# A nanobody interface on the bacterial protein RaiA

## The starting interface

The starting design is a 114-residue nanobody modelled against the strands and adjoining loops of RaiA, a bacterial ribosome-associated translation inhibitor.

Target sequence: MEKRITFKGMDHSVSIENFINDKLAKIEKLLLKEKGPIFFDIVMNMEHSSKLSDVEIRINGPHFSLVAHDQEREMYSAIEKTIDKMAKEITKMKDKRRDEERNGDSYKSA

Starting nanobody: QVQLVESGGGLVQAEGSLRLSCLVSGDNFENSLMGWYRQAPGKQREFVARIKDDGDALYADSVRGRFTISKDNSKKTLYLQMGSLQPEDTAVYYCRLFGRGQYWGQGTQVTVSS

Here is the predicted structure of the unmutated complex.
């Protein structure tokens, strides 16, 4: 899975980059059965007027497009919250797809 | 496509109150992070408040205790209740919706007279 990580309004941080890459491993596991190619676009922005850390994660694959983002006072917290939101979006997508498959399969069993 | 339309701005005397509304058309209102920003003449756009989909709200120091942000999911509307208004609050107020892309409204003017 290819990743693009962008820092806006702040200097590049190896520590933050390592942290988000570690957290993205959880997301990659949730997407193991999805058809590729899958592209991750992560933007981390320090917004000057609010002093808030803004994190947006976009994941695009052949059959899906998902976006999550969050804002917190600290960048590490913003990353964790955005990762948790993305995990929920992925789970919701899988549940919707599974429900559609069961409805189709259950037609003949009735 | 998402569209944002602000309303409720106007002229108000100092210590007065206003309620701004932002009507959202399109998908994913309930799951969206939304906020209010403002831009005074000759200044850069600045953060005012934001609210998460779980209701957790955060405010700029300059407005904490005076402004309240809220969402009404049934009306797909973001609100900003502004109280104890001061001339320094005079600005164009913009609503913002996070998600797929960055969506901004066209703004509503708030003018606070002394």
């Amino acid at each position: 899975m290819e990743k693009r990580i962008t820092f806006k309004g702040m200097d590049h941080s190896v520590s933050i980059e390592n942290f988000i890459n570690d957290k993205l491993a959880k997301i990659e596991k949730l997407l193991l059965k999805e058809k590729g190619p899958i592209f991750f676009d992560i933007v981390m922005n320090m917004e000057h007027s609010s002093k808030l850390s803004d994190v947006e994660i976009r994941i695009n694959g052949p059959h899906f497009s998902l976006v999550a983002h969050d804002q917190e006072r600290e960048m590490y917290s913003a990353i964790e919250k955005t990762i948790d939101k993305m995990a929920k979006e992925i789970t919701k997508m899988k549940d919707k797809r599974r429900d559609e498959e069961r409805n189709g399969d259950s037609y003949k069993s009735a | 496509q998402v569209q944002l339309v602000e309303s409720g701005g106007g002229l108000v005397q100092a210590e007065g109150s206003l309620r701004l509304s932002c009507l959202v058309s399109g998908d994913n209102f309930e799951n969206s992070l939304m906020g209010w920003y403002r831009q005074a003449p000759g200044k850069q756009r600045e953060f005012v408040a934001r609210i998460k989909d779980d209701g957790d709200a955060l405010y700029a120091d300059s407005v904490r205790g005076r402004f309240t942000i809220s969402k009404d999911n049934s009306k797909k509307t973001l609100y900003l209740q502004m109280g104890s208004l001061q001339p320094e609050d005079t600005a164009v107020y913009y609503c913002r919706l996070f998600g797929r892309g960055q969506y901004w409204g066209q703004g509503t003017q708030v003018t606070v007279s002394s």

Numbering runs sequentially along each chain, without an antibody scheme. In the binder's framework, Y37 hydrogen-bonds to target E47, and F47 rests against target S49, S50 and L52. In CDR2, R50 hydrogen-bonds to the backbone of target Q71, and K52 pairs with target D70 and E72. CDR3 places R96 at target E47, F98 at target H69 and Q71, and R100 at target V67.

However plausible they look, all structures and binding effects here are computed, not measured. Each design edits the incumbent, the best design so far, and is compared with it.

## CDR3 and its neighbouring loops

Design 1, F98W in CDR3, has higher predicted affinity than the starting design and becomes the incumbent. Tryptophan keeps the packing against target H69 and Q71 and adds a hydrogen bond to target D54, which phenylalanine, lacking a donor, cannot make. Backbone hydrogen bonds also appear from binder N31 to target K85 and from binder R100 to target R58.

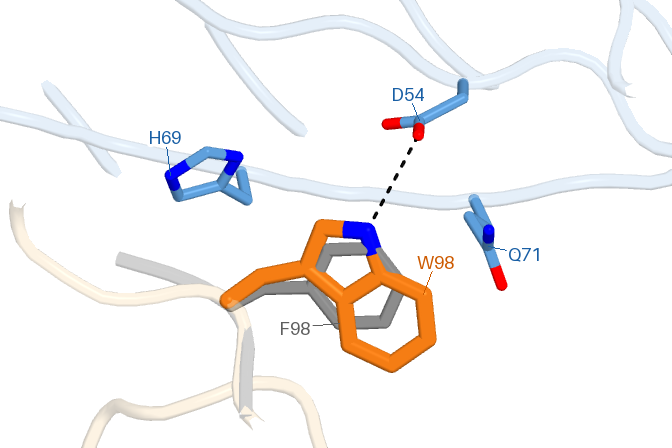
F98W beside target D54, H69 and Q71, with the old side chain in gray, the new in orange and target residues in blue. In every panel, a dashed line is a polar contact in that particular model; some don't hold up in repeat predictions, and the text doesn't count them.

Design 2, with R50K, R96N and G99Y, is modelled as a severely compromised binder and is set aside. In the incumbent, R50 engages the target's Q71 backbone and E72 carboxylate, R96 pairs with target E47, and the G99 backbone bonds to target H69. The variant has no reliable pose, and the damage cannot be assigned to one edit.

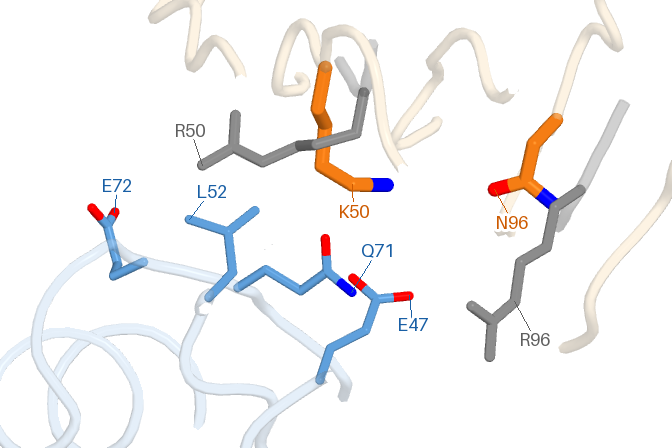
R50K and R96N with target E47, L52, Q71 and E72.

Design 3, D53E in CDR2, is predicted to associate about as readily as the incumbent, which stays. Aspartate makes no lasting contact, whereas the longer glutamate reaches target K85 in a salt bridge. Binder N31 loses its bond to that lysine, so the exchange may simply balance.

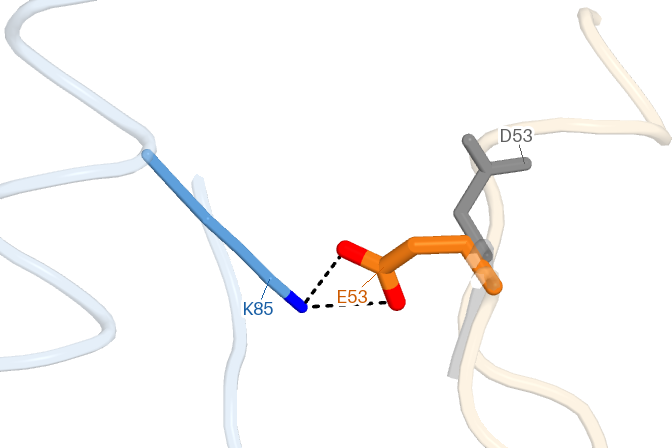
D53E with target K85.

Design 4, with L33R, L58G, Y59W and G99P, has far lower predicted affinity and is discarded. Binder L33 ordinarily lies against target D70 and Q71, L58 against target L52 and R73, and Y59 only grazes R73. Glycine removes a packing side chain, and proline could disturb the backbone bond from position 99 to target H69, but no dependable pose emerges to test either idea.

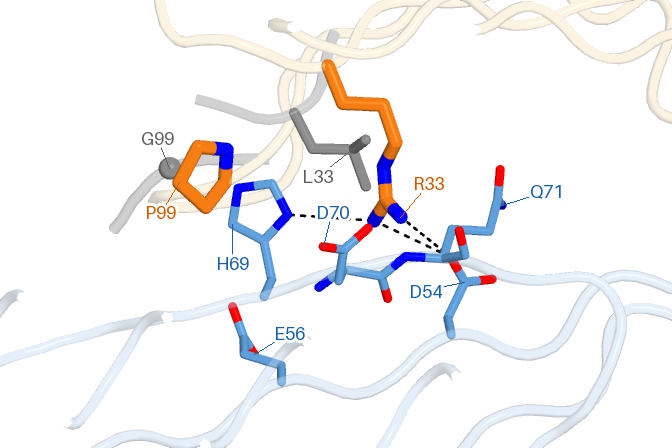
L33R and G99P with target D54, E56, H69, D70 and Q71.

Design 5, with D53E, L58I and W98K, is modelled as an improved binder, and all three edits are carried forward. Lysine 98 trades the hydrogen bond to target D54 for salt bridges with D54 and E56, giving up packing on Q71 but staying against H69, to which it adds a backbone bond. Binder I58 covers target L52 and R73 as leucine did, and E53 again replaces N31 at target K85, while L33 leaves target D70. A positive charge beside the acidic pair is the likeliest source of the gain, although no variant isolates it.

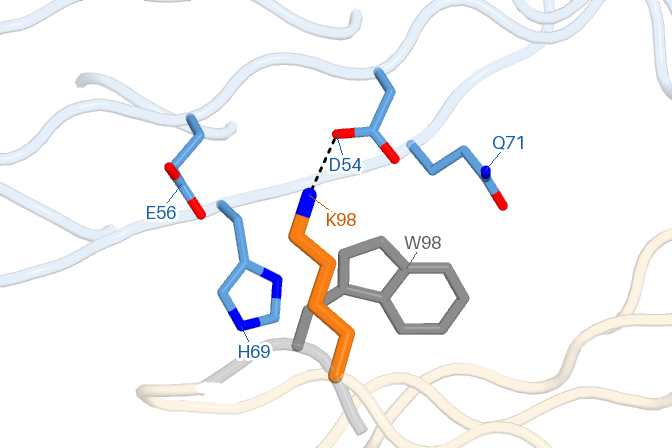
W98K with target D54, E56, H69 and Q71.

## The flanks of CDR3 and CDR1

Design 6, Q102N in CDR3, is expected to associate as readily as the incumbent and is not retained. Neither amide holds a contact with the target, so shortening the side chain apparently matters little.

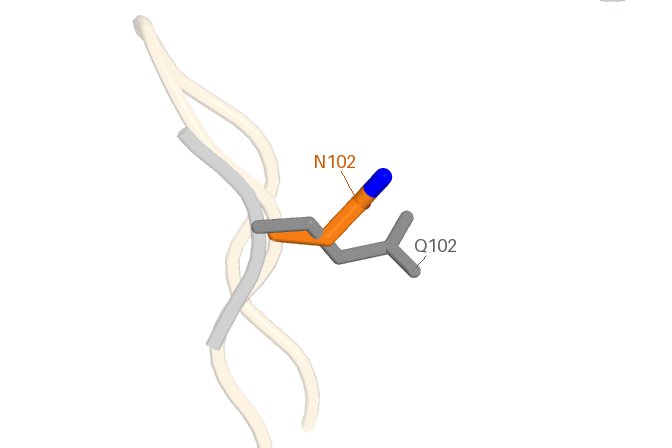
Q102N, with no target residue near enough to draw.

Design 7, S32D in CDR1, has similar predicted affinity, and the incumbent stands. Neither serine nor the negatively charged aspartate finds a steady partner on the target.

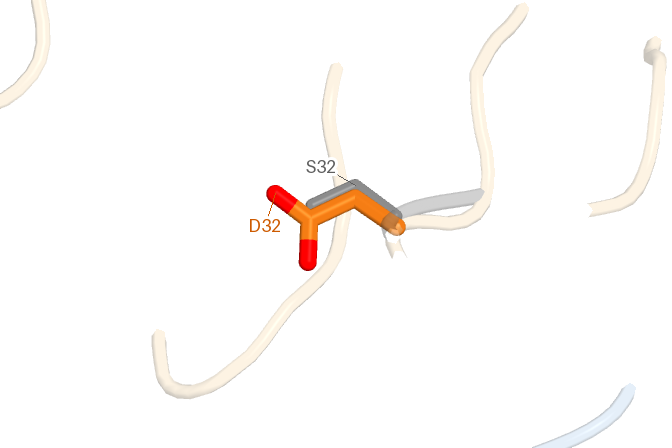
S32D, with no target residue within drawing range.

## CDR2 and CDR3 along the target's strands

Design 8, with R50Y, R96Y, G99L and R100L, is modelled as a much weaker binder and is rejected. In the incumbent, R50 bonds to and lies against target Q71, which R96 now only brushes, while G99 and R100 make backbone bonds to target H69 and R58. Removing three positive charges from a binder facing several carboxylates may be costly, but the variant has no trustworthy pose to confirm this.

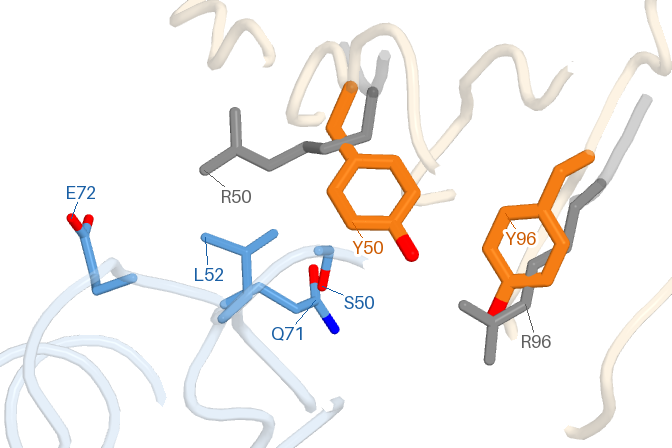
R50Y and R96Y with target S50, L52, Q71 and E72.

Design 9, with I58F, G99N and R100Y, is predicted to associate far less readily and is dropped. The edits enlarge the residue covering target L52 and R73 and alter the CDR3 segment bonded to target H69 and R58. No convincing pose results. Each design that replaces G99 fares badly, suggesting a need for glycine's small size or flexibility, although other edits always accompany the change.

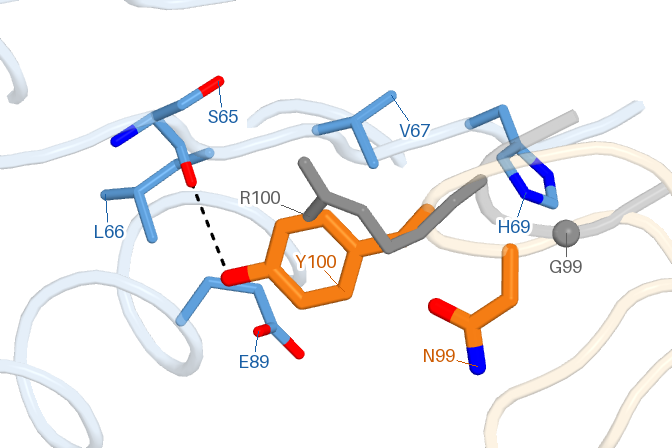
R100Y and G99N with target S65, L66, V67, H69 and E89.

Design 10, K52L in CDR2, has far lower predicted affinity and is not kept. Binder K52 bridges target D70 and E72, and leucine can compensate neither charge. This edit alone leaves the complex without a reliable pose, implying that those salt bridges outweigh any repulsion between the lysine and nearby target K81.

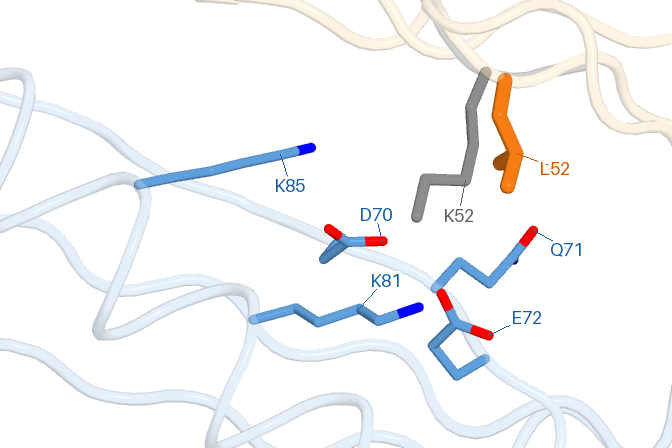
K52L overlaid on the earlier design's pose, with target D70, Q71, E72, K81 and K85.

Design 11, with R50T, K52H and K98T, is modelled as a badly compromised binder, and the incumbent remains. The edits replace the long, positive side chains serving target Q71, D70 and E72, and D54 and E56, respectively. Threonine is short and histidine mostly neutral, which may explain why no credible pose is found.

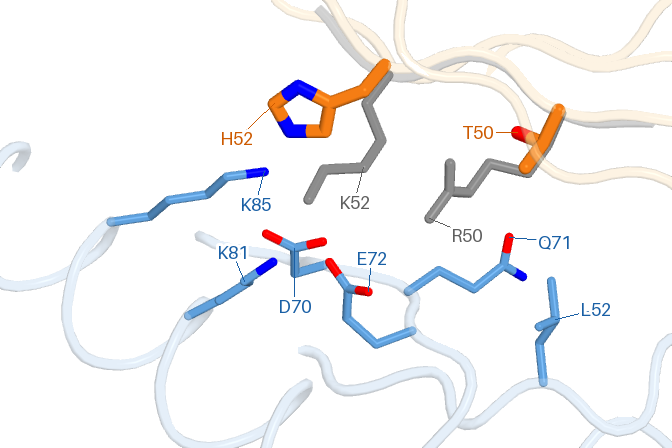
K52H and R50T overlaid on the earlier design's pose, with target L52, D70, Q71, E72, K81 and K85.

Design 12, R50H, is expected to associate much less readily and is set aside. Arginine lies along target Q71 and bonds to its backbone. Histidine can also donate a hydrogen bond but probably lacks the reach or charge needed here, and the pose becomes uncertain.

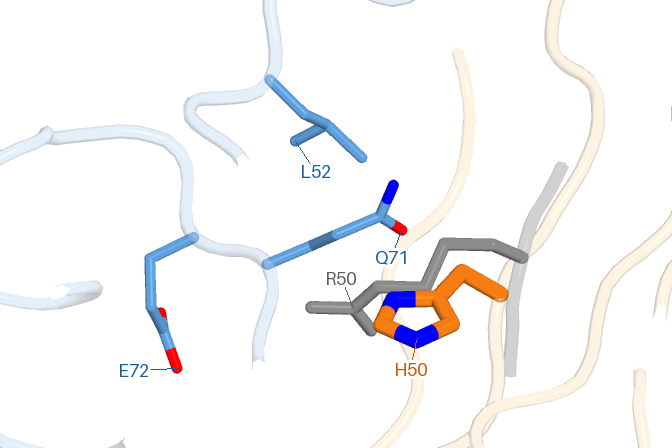
R50H with target L52, Q71 and E72.

Design 13, with K52S, E53D, I58L and K98W, has far lower predicted affinity and is discarded, with no dependable pose. The last three edits undo design 5, making this variant design 1 plus K52S. Since design 1 does adopt a pose, the comparison points to the loss of binder K52, whose pairing with target D70 and E72 a small, neutral serine cannot reproduce.

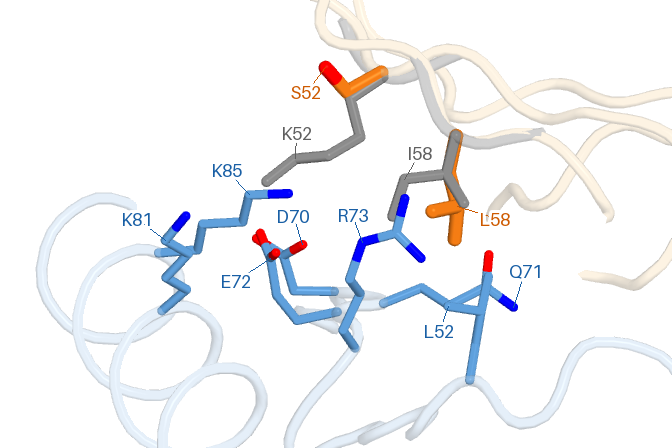
K52S and I58L overlaid on the earlier design's pose, with target L52, D70, Q71, E72, R73, K81 and K85.

## Across the three binding loops

Design 14, with N28T, E30S, E53D and G55D, is modelled as a weaker binder and is not adopted. Binder positions 28, 30 and 55 have no lasting contacts before or after. Shortening E53 breaks the salt bridge to target K85, while binder L33 gains packing on target H69 and D70. The lost bridge may contribute, but introducing it in design 3 made little difference, so the contacts do not fully explain the decline.

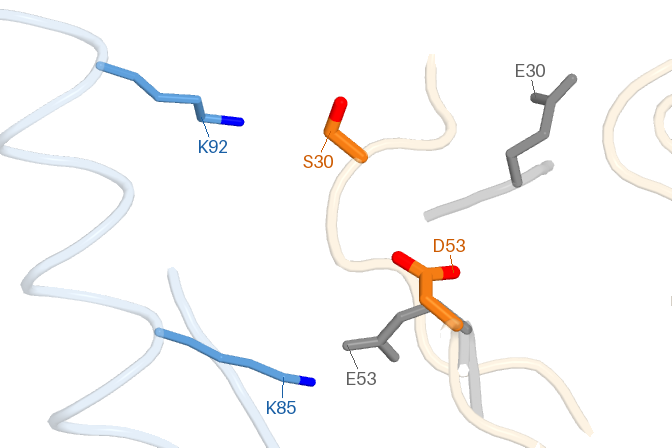
E53D and E30S with target K85 and K92.

Design 15, R50Y, is predicted to associate far less readily, and the incumbent is unchanged. A rigid, neutral ring replaces the arginine bonded to the backbone of target Q71, and no reliable pose remains. As with histidine, a polar aromatic group seems unable to stand in for the flexible, charged side chain.

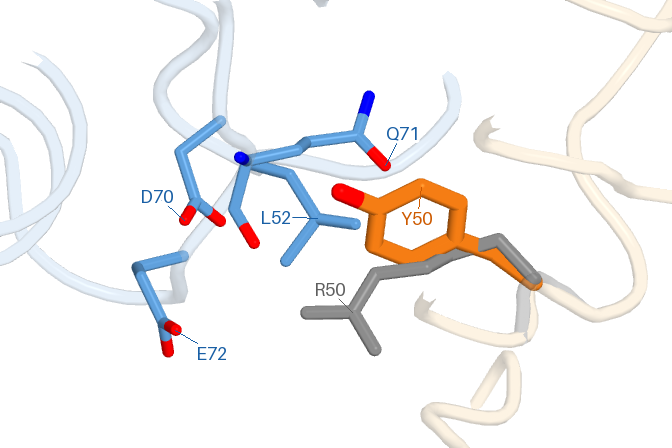
R50Y overlaid on the earlier design's pose, with target L52, D70, Q71 and E72.

Design 16, with S32D, A57T, R96K and R100Q, has higher predicted affinity and becomes the incumbent. Lysine 96 restores the salt bridge to target E47 that arginine had ceased to make. Glutamine 100 keeps the backbone bond to target R58 and packs against target V67, and its neutrality may ease repulsion from R58. Binder R50 gains a further hydrogen bond to target Q71, while K98 loses its bridge to target D54. Positions 32 and 57 make no steady contact, and S32D alone had little effect, so the CDR3 edits plausibly matter most, although neither is isolated.

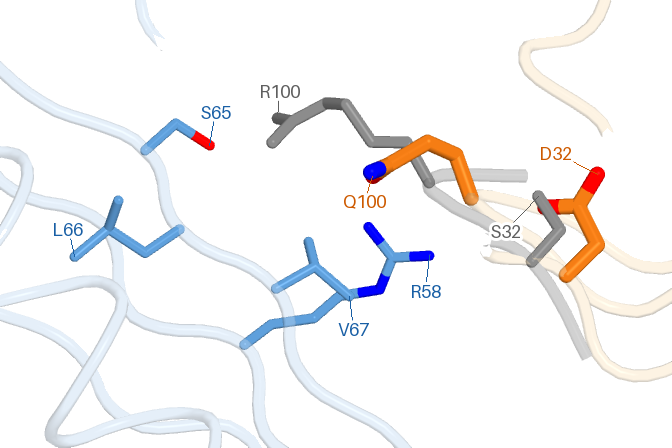
R100Q and S32D with target R58, S65, L66 and V67.

## The assembled interface

Design 16 is the best overall, with far higher predicted affinity than the start and an interface modelled with moderate confidence. It carries S32D, D53E, A57T, L58I, R96K, F98K and R100Q.

Final nanobody: QVQLVESGGGLVQAEGSLRLSCLVSGDNFENDLMGWYRQAPGKQREFVARIKEDGDTIYADSVRGRFTISKDNSKKTLYLQMGSLQPEDTAVYYCKLKGQGQYWGQGTQVTVSS

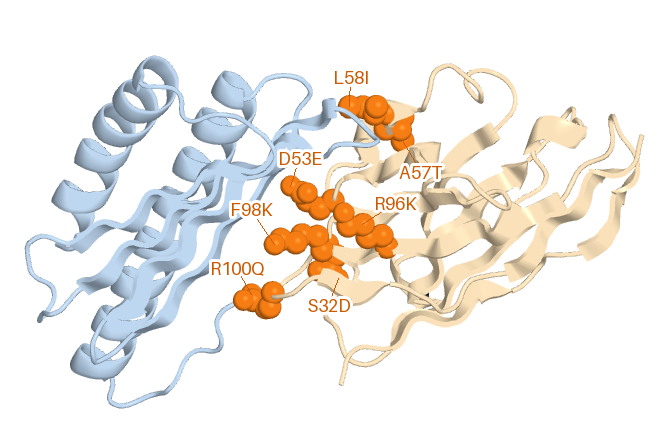
The final complex, with the target in pale blue, the binder in pale orange and side chains that differ from the start as orange spheres.

The predictions favor long, positive side chains facing the target's acidic strands. The evidence is strongest for binder R50 at target Q71 and binder K52 at target D70 and E72. Lysines at binder positions 96 and 98, meeting target E47 and E56, are also favored, though only tested alongside other edits.

Around these charges, the favored design keeps framework Y37 at target E47 and F47 at target S49, S50 and L52, with aliphatic residues at binder positions 33 and 58 against target Q71 and against L52 and R73, respectively. Binder G99 and Q100 supply backbone bonds to target H69 and R58, and E53 reaches target K85, with uncertain benefit. The predictions argue against rings at binder position 50, neutral residues at 52 and, more tentatively, any replacement of G99, while the edits tried alone at 32 and 102 make little difference.